Q: The target is a TetR family transcriptional regulator from Pseudomonadota.

Target sequence: MQLDITDFPLVWMRRDGAAGSHDDALFAQFEALLARQQAFVILSEDGLDEDGHAHPQEERKRAVLWMKRHKAALRAYIQGMVLVEPSAAKRLAGKAFAVMFGQFWGYPLHFGTSRDDALDIAQHLLRAWLPPQLPSGNTAMHQ

Starting minibinder: DDEDEEEEEELKRLLKLMLRAVRKLIRELRAEGRSVEVEFDPKAVVSYARLFVDMMGFDPDIADRLIKKFAKRLKELLEEQ

The two are predicted to dock like this:
Amino acid sequence: MQLDITDFPLVWMRRDGAAGSHDDALFAQFEALLARQQAFVILSEDGLDEDGHAHPQEERKRAVLWMKRHKAALRAYIQGMVLVEPSAAKRLAGKAFAVMFGQFWGYPLHFGTSRDDALDIAQHLLRAWLPPQLPSGNTAMHQ
Amino acid sequence: DDEDEEEEEELKRLLKLMLRAVRKLIRELRAEGRSVEVEFDPKAVVSYARLFVDMMGFDPDIADRLIKKFAKRLKELLEEQ
Repeated sequence: MQLDITDFPLVWMRRDGAAGSHDDALFAQFEALLARQQAFVILSEDGLDEDGHAHPQEERKRAVLWMKRHKAALRAYIQGMVLVEPSAAKRLAGKAFAVMFGQFWGYPLHFGTSRDDALDIAQHLLRAWLPPQLPSGNTAMHQ
Repeated sequence: DDEDEEEEEELKRLLKLMLRAVRKLIRELRAEGRSVEVEFDPKAVVSYARLFVDMMGFDPDIADRLIKKFAKRLKELLEEQ
């Protein structure tokens, strides 16, 4: 799994196909994005099931702990994840999953009917963003 | 250990939240006169739940138990009025 930042603030999550374990590289990519202190949206045409069953249990638990530690920053800057899912029945099932997803990850999950629809959803999410408020002497970032 | 028990209880809570969302979607379909059997894909719901349970890194026997229980509750929910 890799993050393609070529069109930032549109960030495409892509299946890399070869690497079975790449958690440290992905975490570093996320940390670099969060350090920019700017809103972005993650998009995927490949869905969430990237690795199948290759990851060891301890790697999975480490990834979960990493996400929990960064939940506040993820919520502040990731305006959402948008998956391309052409099947209406699967998108409806996905709405139920999105409720659980948002509670766990701290940012919303959306489903677009096509790549173009997903891009439209992402643009709407980006328009709604306000920078996080900081204490006195603030260094708040504006888009 | 205690950390694993806390993670399992969190997952159970999240799965219950997902089932509540399914119940709401079913109610909305019925209120609109739409067929749940045609428009709702319970296999996709179970697949999303399985993806999430597998991500949490539990022992496979525990993961299978949680998913079987979820699928049973989903089936019961679909059979309600």

A: The structures and binding outcomes discussed here are a model's predictions, not measurements.

Q: With the starting binder as the reference, what comes of Met18 to Trp, Tyr48 to Thr and Gly57 to Glu?

A: Predicted affinity is far lower, and no reliable complex emerges. In the reference, Met18 on helix 1 and Tyr48 on helix 2 both meet target Phe97. Enlarging one and shrinking the other may spoil that fit, though no single mutation can be blamed.

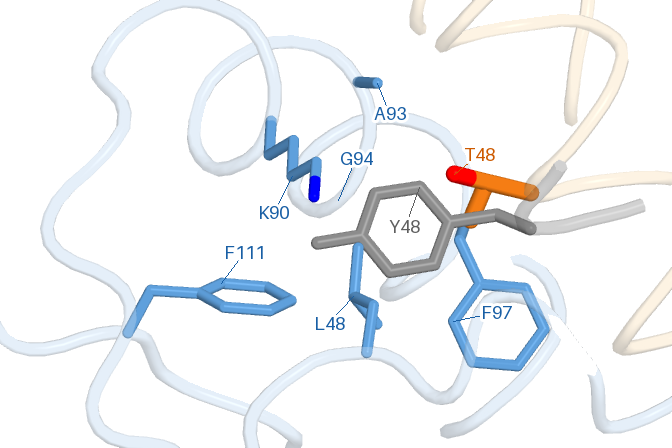
Tyr48 to Thr, with the old side chain gray, the new one orange and target residues, including Phe97 and Phe111, blue. The close-ups each come from a single predicted structure, whose polar contacts are dashed; the text counts only contacts that most of the models share.

Q: What about Glu39 to Leu, Ala44 to Gly and Phe52 to Leu?

A: The variant ranks lower. Phe52, on helix 2, lies against target Phe97, Met100 and Phe104, whereas leucine reaches only Met100. New packing of Leu39 with target Leu92 and Ala93 apparently cannot compensate.

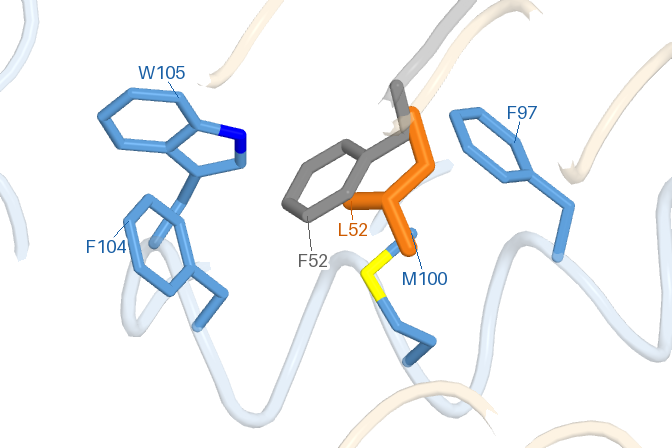
Phe52 to Leu, beside target Phe97, Met100 and Phe104.

Q: And Glu3 to Arg, Val22 to Asp and Met55 to Glu?

A: The ranking is about the same, so the reference stays. All three original side chains have little or no contact with the target, which may explain why new charges are tolerated.

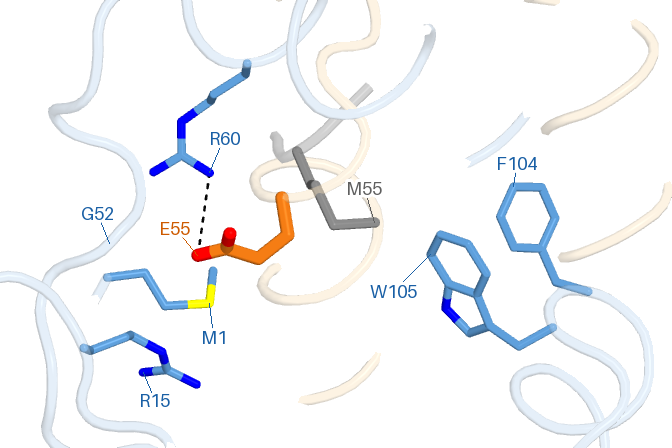
Met55 to Glu, with target Arg60, Phe104 and Trp105.

Q: How does the round with Glu10 to Trp, Leu51 to Tyr and Gly57 to Tyr go?

A: It ranks lower. Trp10 gains target Phe104 and Tyr51 keeps target Leu48. However, the loop's backbone hydrogen bond from Gly57 to target Gln57 disappears, and Tyr57 only grazes the surface, perhaps adding bulk for little return.

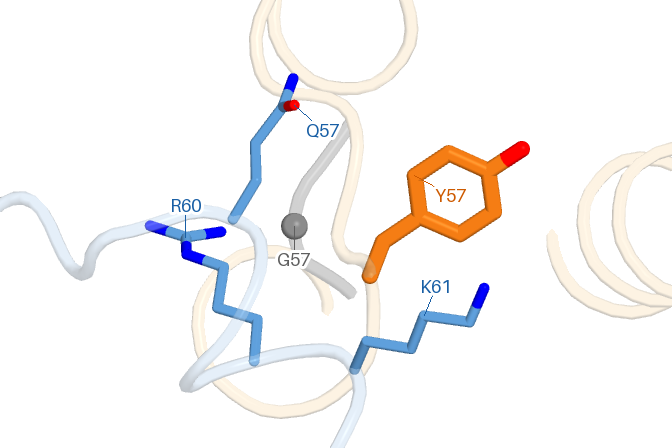
Gly57 to Tyr, near target Gln57, Arg60 and Lys61.

Q: What happens with Tyr48 to Phe, Asp54 to Lys and Met55 to Gly?

A: Predicted affinity is essentially unchanged. Phe48 covers target Ala93, Gly94, Phe97 and Phe111 just as tyrosine does, suggesting that the hydroxyl is dispensable. Lys54 adds a salt bridge to target Glu50, but none of these mutations is kept.

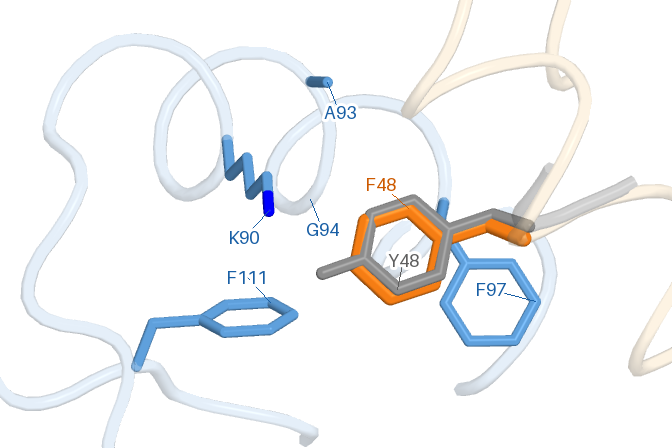
Tyr48 to Phe, among target Ala93, Gly94, Phe97 and Phe111.

Q: How about Leu14 to Met, Asp41 to Thr and Phe52 to Leu?

A: This one ranks lower. Binder positions 14 and 52 both let go of target Phe104, and Thr41 loosens the loop's contact with target Ala89. Leaving that hydrophobic ring less covered is a plausible cost.

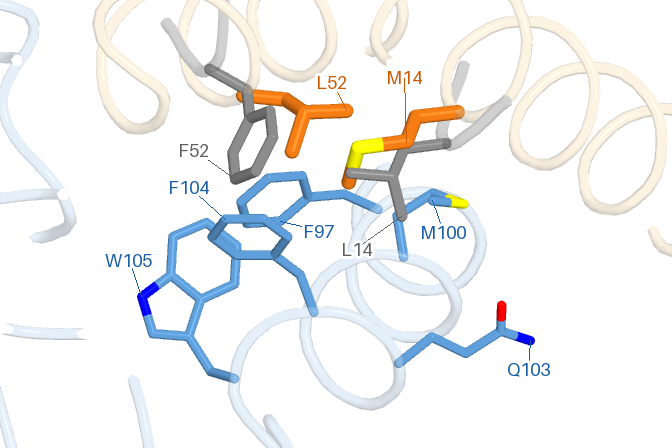
Phe52 to Leu and Leu14 to Met, with target Phe97, Met100 and Phe104.

Q: And Glu39 to Asp, Leu51 to Met and Phe52 to Leu?

A: Predicted affinity is again lower. Met51 adds contact with target Asp49, but Leu52 misses target Phe97. Each Leu52 variant gives up part of the patch that phenylalanine spans, so leucine seems too small for it.

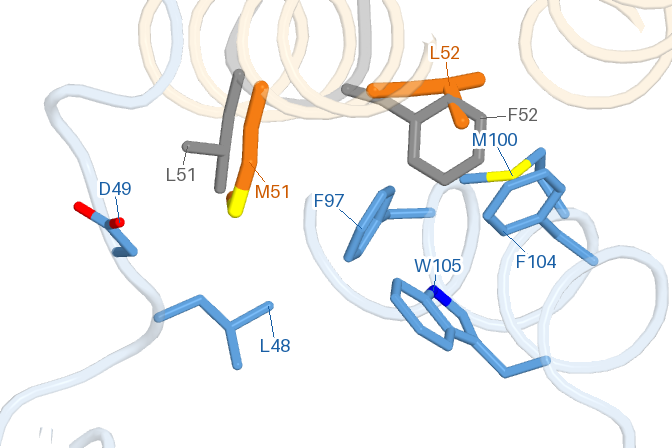
Phe52 to Leu and Leu51 to Met, with target Leu48, Asp49, Phe97 and Phe104.

Q: What do Leu14 to Met, Ala21 to Glu and Phe52 to Tyr do?

A: Together they rank lower. Tyr52 retains target Phe104 but loses Phe97 and Met100, while Met14 slips off Phe104. Glu21 also sets a charge against target Ala96 and Val99, probably a poor match for those nonpolar side chains.

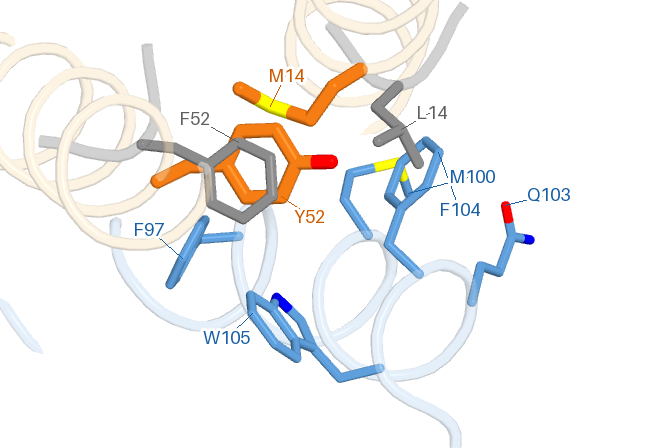
Phe52 to Tyr and Leu14 to Met, beside target Phe97, Met100 and Phe104.

Q: What follows from Leu25 to Tyr, Tyr48 to Ile and Gly57 to Ser?

A: The design ranks far lower and cannot be placed on the target with confidence. In the reference, Leu25 rests on target Leu92, Lys95 and Ala96. Crowding there, or losing the binder's flat ring at 48, could be responsible.

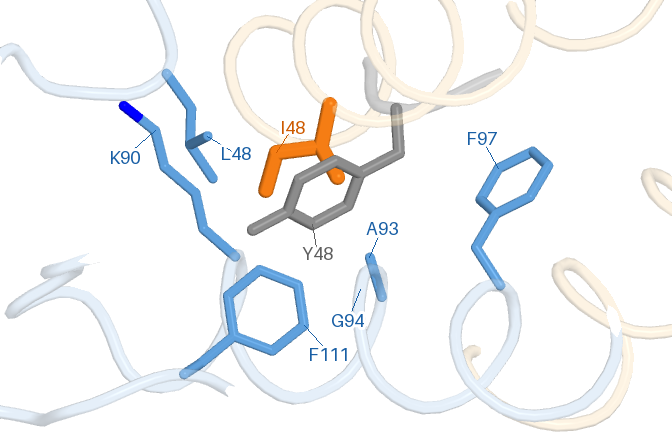
Tyr48 to Ile, with target Gly94, Phe97 and Phe111.

Q: On helix 1, what about Glu3 to Lys, Glu7 to Lys and Leu14 to Phe?

A: Predicted affinity is much lower. Phe14 still meets target Met100 and Phe104, but Glu7's salt bridge to target Lys68 is gone, as is Gly57's hydrogen bond. Turning acids into lysines may be unfavorable near this basic stretch of the target.

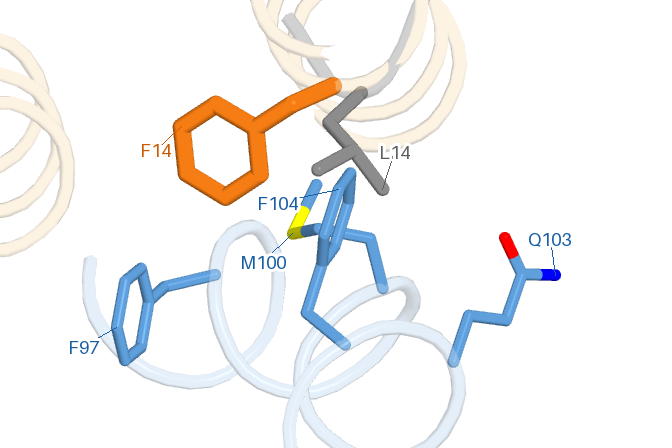
Leu14 to Phe, near target Met100, Gln103 and Phe104.

Q: And Ala21 to Trp, Phe40 to Met and Asp59 to Arg?

A: That combination ranks far lower. Binder positions 21 and 25 both lose target Ala96, and the loop's Met40 lacks phenylalanine's contact with target Leu92. Tryptophan may be too large where alanine lets the helices sit close.

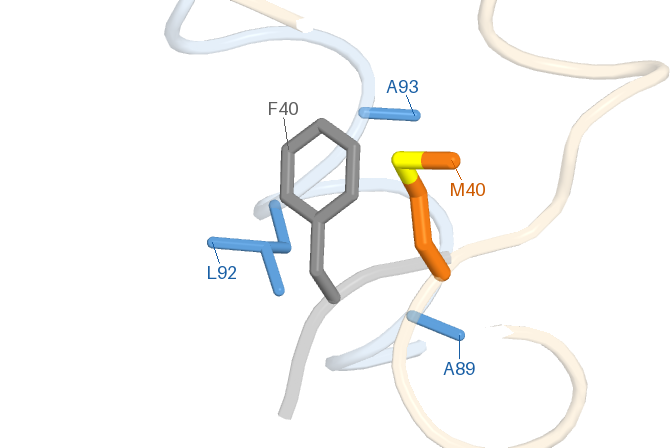
Phe40 to Met, with target Ala89, Leu92 and Ala93.

Q: How do Glu39 to Ala, Tyr48 to Trp and Leu51 to Ile fare?

A: They rank about level with the reference and are not carried forward. Trp48 keeps target Phe97 and Phe111, trading Ala93 and Gly94 for the target's Leu48 and Leu83. The site appears to accept different aromatic rings.

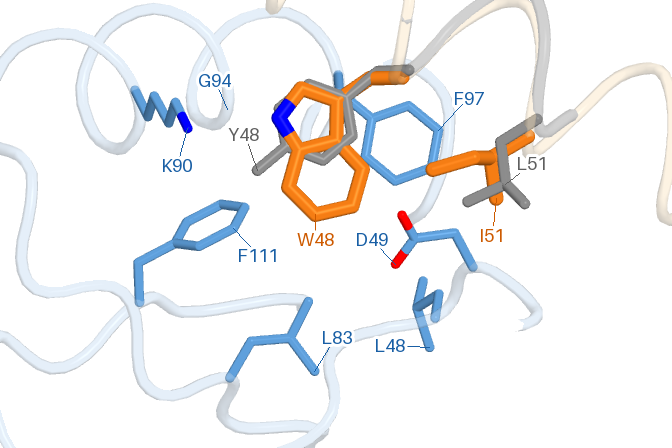
Tyr48 to Trp and Leu51 to Ile, among target Leu48, Leu83, Phe97 and Phe111.

Q: What of Asp4 to Gln, Arg13 to Lys and Phe52 to Tyr?

A: Predicted affinity comes out far lower. Gln4 gives up the salt bridge to target Lys61, while Tyr52 keeps phenylalanine's partners. Burying a hydroxyl among hydrophobic residues may be costly, but the contacts alone don't explain so large a drop.

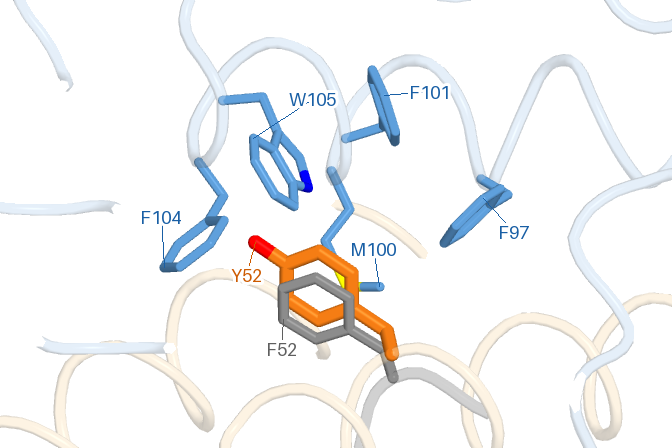
Phe52 to Tyr, with target Phe97, Met100 and Phe104.

Q: How does the round with Leu51 to Ala, Asp54 to Arg and Gly57 to Tyr go?

A: It ranks higher and becomes the reference, with all three mutations kept. Tyr57 hydrogen-bonds to target Asp23 and nestles against target Phe27, His55, Arg60 and Ala63, using both hydroxyl and ring. Ala51 touches target Leu48 and Glu50, and Arg54 meets target Gly52. The same tyrosine finds no such site alongside Trp10 and Tyr51, so its value probably depends on its neighbors.

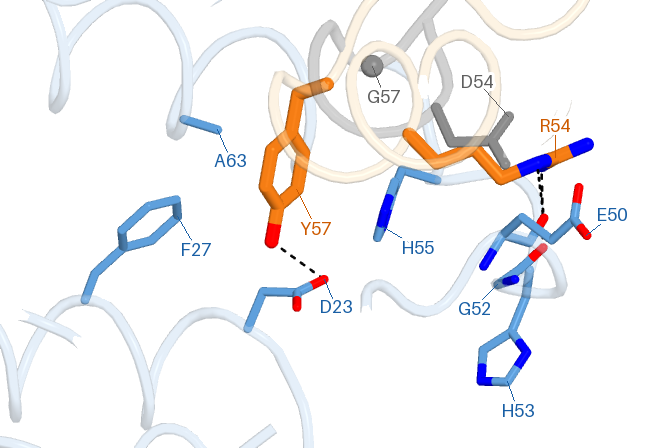
Gly57 to Tyr and Asp54 to Arg, with the old binder overlaid on the new pose near target Asp23, Phe27, Gly52 and His55.

Q: From that reference, what about Leu14 to Met, Arg50 to Lys and Ala51 to Ile?

A: Predicted affinity holds about steady, and the reference stands. Met14 and Ile51 preserve the existing packing. Lys50 loses the salt bridge to target Glu50, possibly offset by a new one between binder Arg54 and target Asp49.

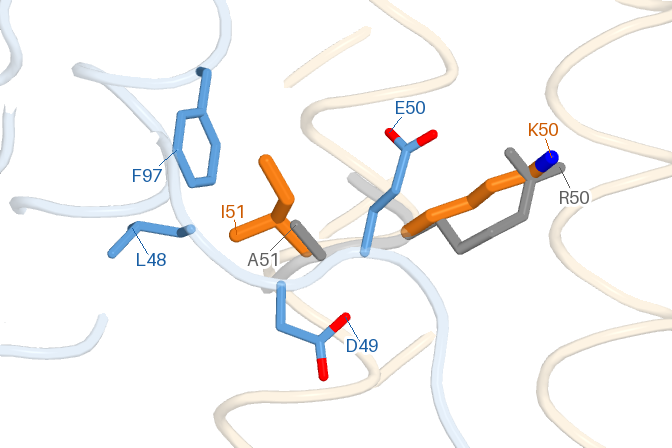
Ala51 to Ile and Arg50 to Lys, beside target Leu48, Asp49 and Glu50.

Q: And Glu3 to Gln, Val45 to Lys and Tyr57 to Ile?

A: The variant ranks far lower, with no dependable binding arrangement. Isoleucine cannot reproduce Tyr57's hydrogen bond to target Asp23, and lysine puts a long, charged chain where Val45 meets target Ala93. Either could matter.

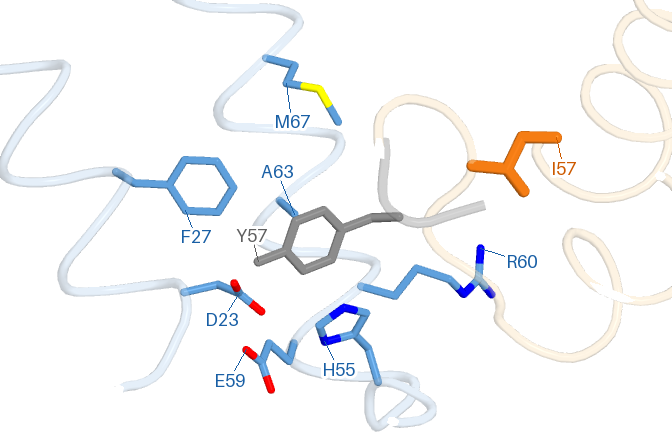
Tyr57 to Ile, with the variant overlaid on the earlier pose near target Asp23, Phe27, His55 and Arg60.

Q: What comes of Leu15 to His, Leu29 to Ile and Arg50 to Ala?

A: Predicted affinity is much lower, and the binder shifts. Ile29 no longer reaches target Leu92, and Ala50 cannot pair with target Glu50. Binder Arg54 ends up near target Arg60, where like charges may repel.

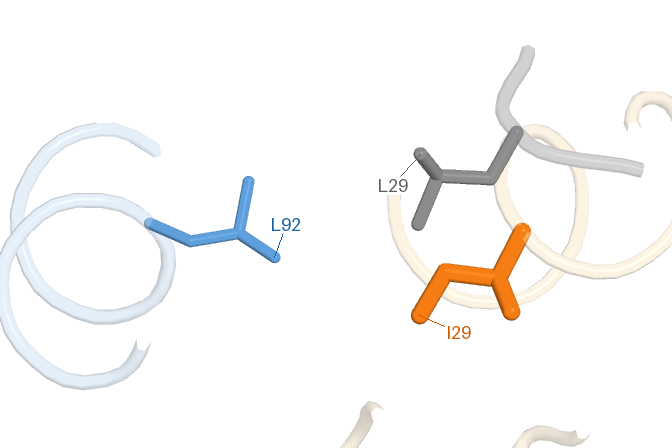
Leu29 to Ile, with target Leu92.

Q: What happens with Met18 to Phe, Val45 to Ala and Met56 to Ala?

A: This design ranks higher, and all three mutations pass into the reference. Phe18 keeps target Ala96, Phe97 and Met100, where a rigid ring may fit better than flexible methionine. Ala45 eases off target Ala93, and Ala56 keeps target Phe104 but loses Trp105. Binder Asp41 gains a backbone hydrogen bond to target Ala89, and Arg54 a salt bridge to target Asp49. The smaller side chains may let the binder settle, though the contributions cannot be separated.

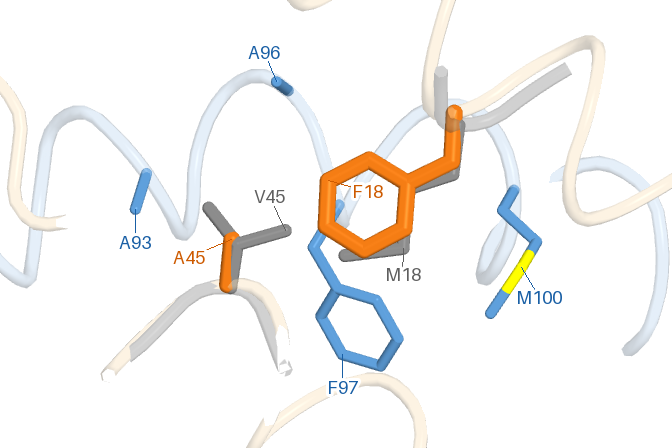
Met18 to Phe and Val45 to Ala, with target Ala93, Ala96, Phe97 and Met100.

Q: And Glu39 to Val, Tyr48 to Ile and Arg50 to Ser?

A: They rank far lower, and the binder moves on the target. Ile48 still touches target Ala93 and Phe97, but loses Gly94, Phe111 and the hydrogen bond to the backbone of target Lys90. A short, branched side chain seems a poor substitute for the ring.

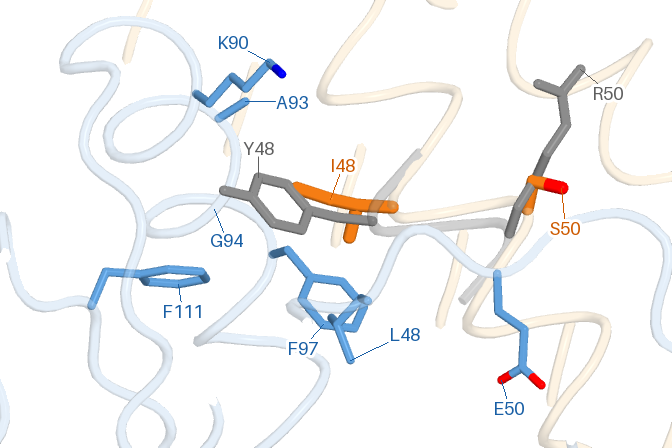
Tyr48 to Ile and Arg50 to Ser, with target Glu50, Lys90, Phe97 and Phe111.

Q: Which design is best overall?

A: It is the one carrying Met18 to Phe, Val45 to Ala, Leu51 to Ala, Asp54 to Arg, Met56 to Ala and Gly57 to Tyr. Its predicted affinity is far higher than the starting binder's, and its interface is modelled with confidence.

Final sequence: DDEDEEEEEELKRLLKLFLRAVRKLIRELRAEGRSVEVEFDPKAAVSYARAFVRMAYFDPDIADRLIKKFAKRLKELLEEQ

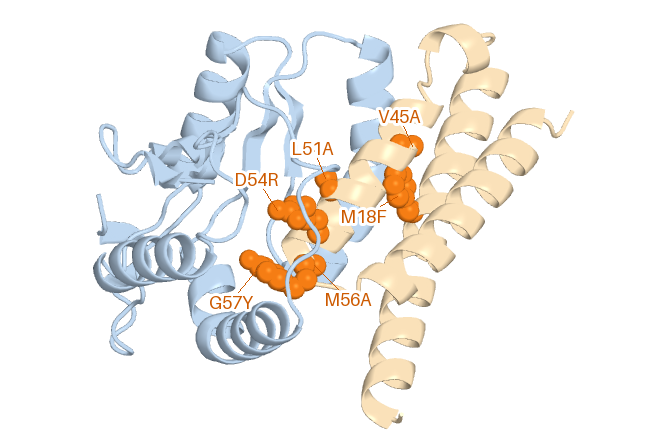
The whole final complex, with the target pale blue, the binder pale orange and side chains that differ from the start as orange spheres.

Q: What does this target want from a binder?

A: The predictions favor hydrophobic cover along the target's surface from Leu92 to Phe104. Binder Phe18, Phe52 and an aromatic residue at 48 gather around target Phe97. Leucine or methionine at 14, a small Ala21, Leu25, Leu29 and Phe40 extend that cover.

At the edge, they favor binder Tyr57 reaching target Asp23 and Phe27, accompanied by Arg54 near target Asp49 and alanine or isoleucine at 51. Alanines at 45 and 56 suit the design with Phe18, and acidic residues early in helix 1 complement the target's basic side chains.

They disfavor threonine or isoleucine at binder position 48, leucine or tyrosine at 52, bulk or charge at 21, and lysine at 7 or 45. Since every mutation comes with others, each of these preferences remains an inference.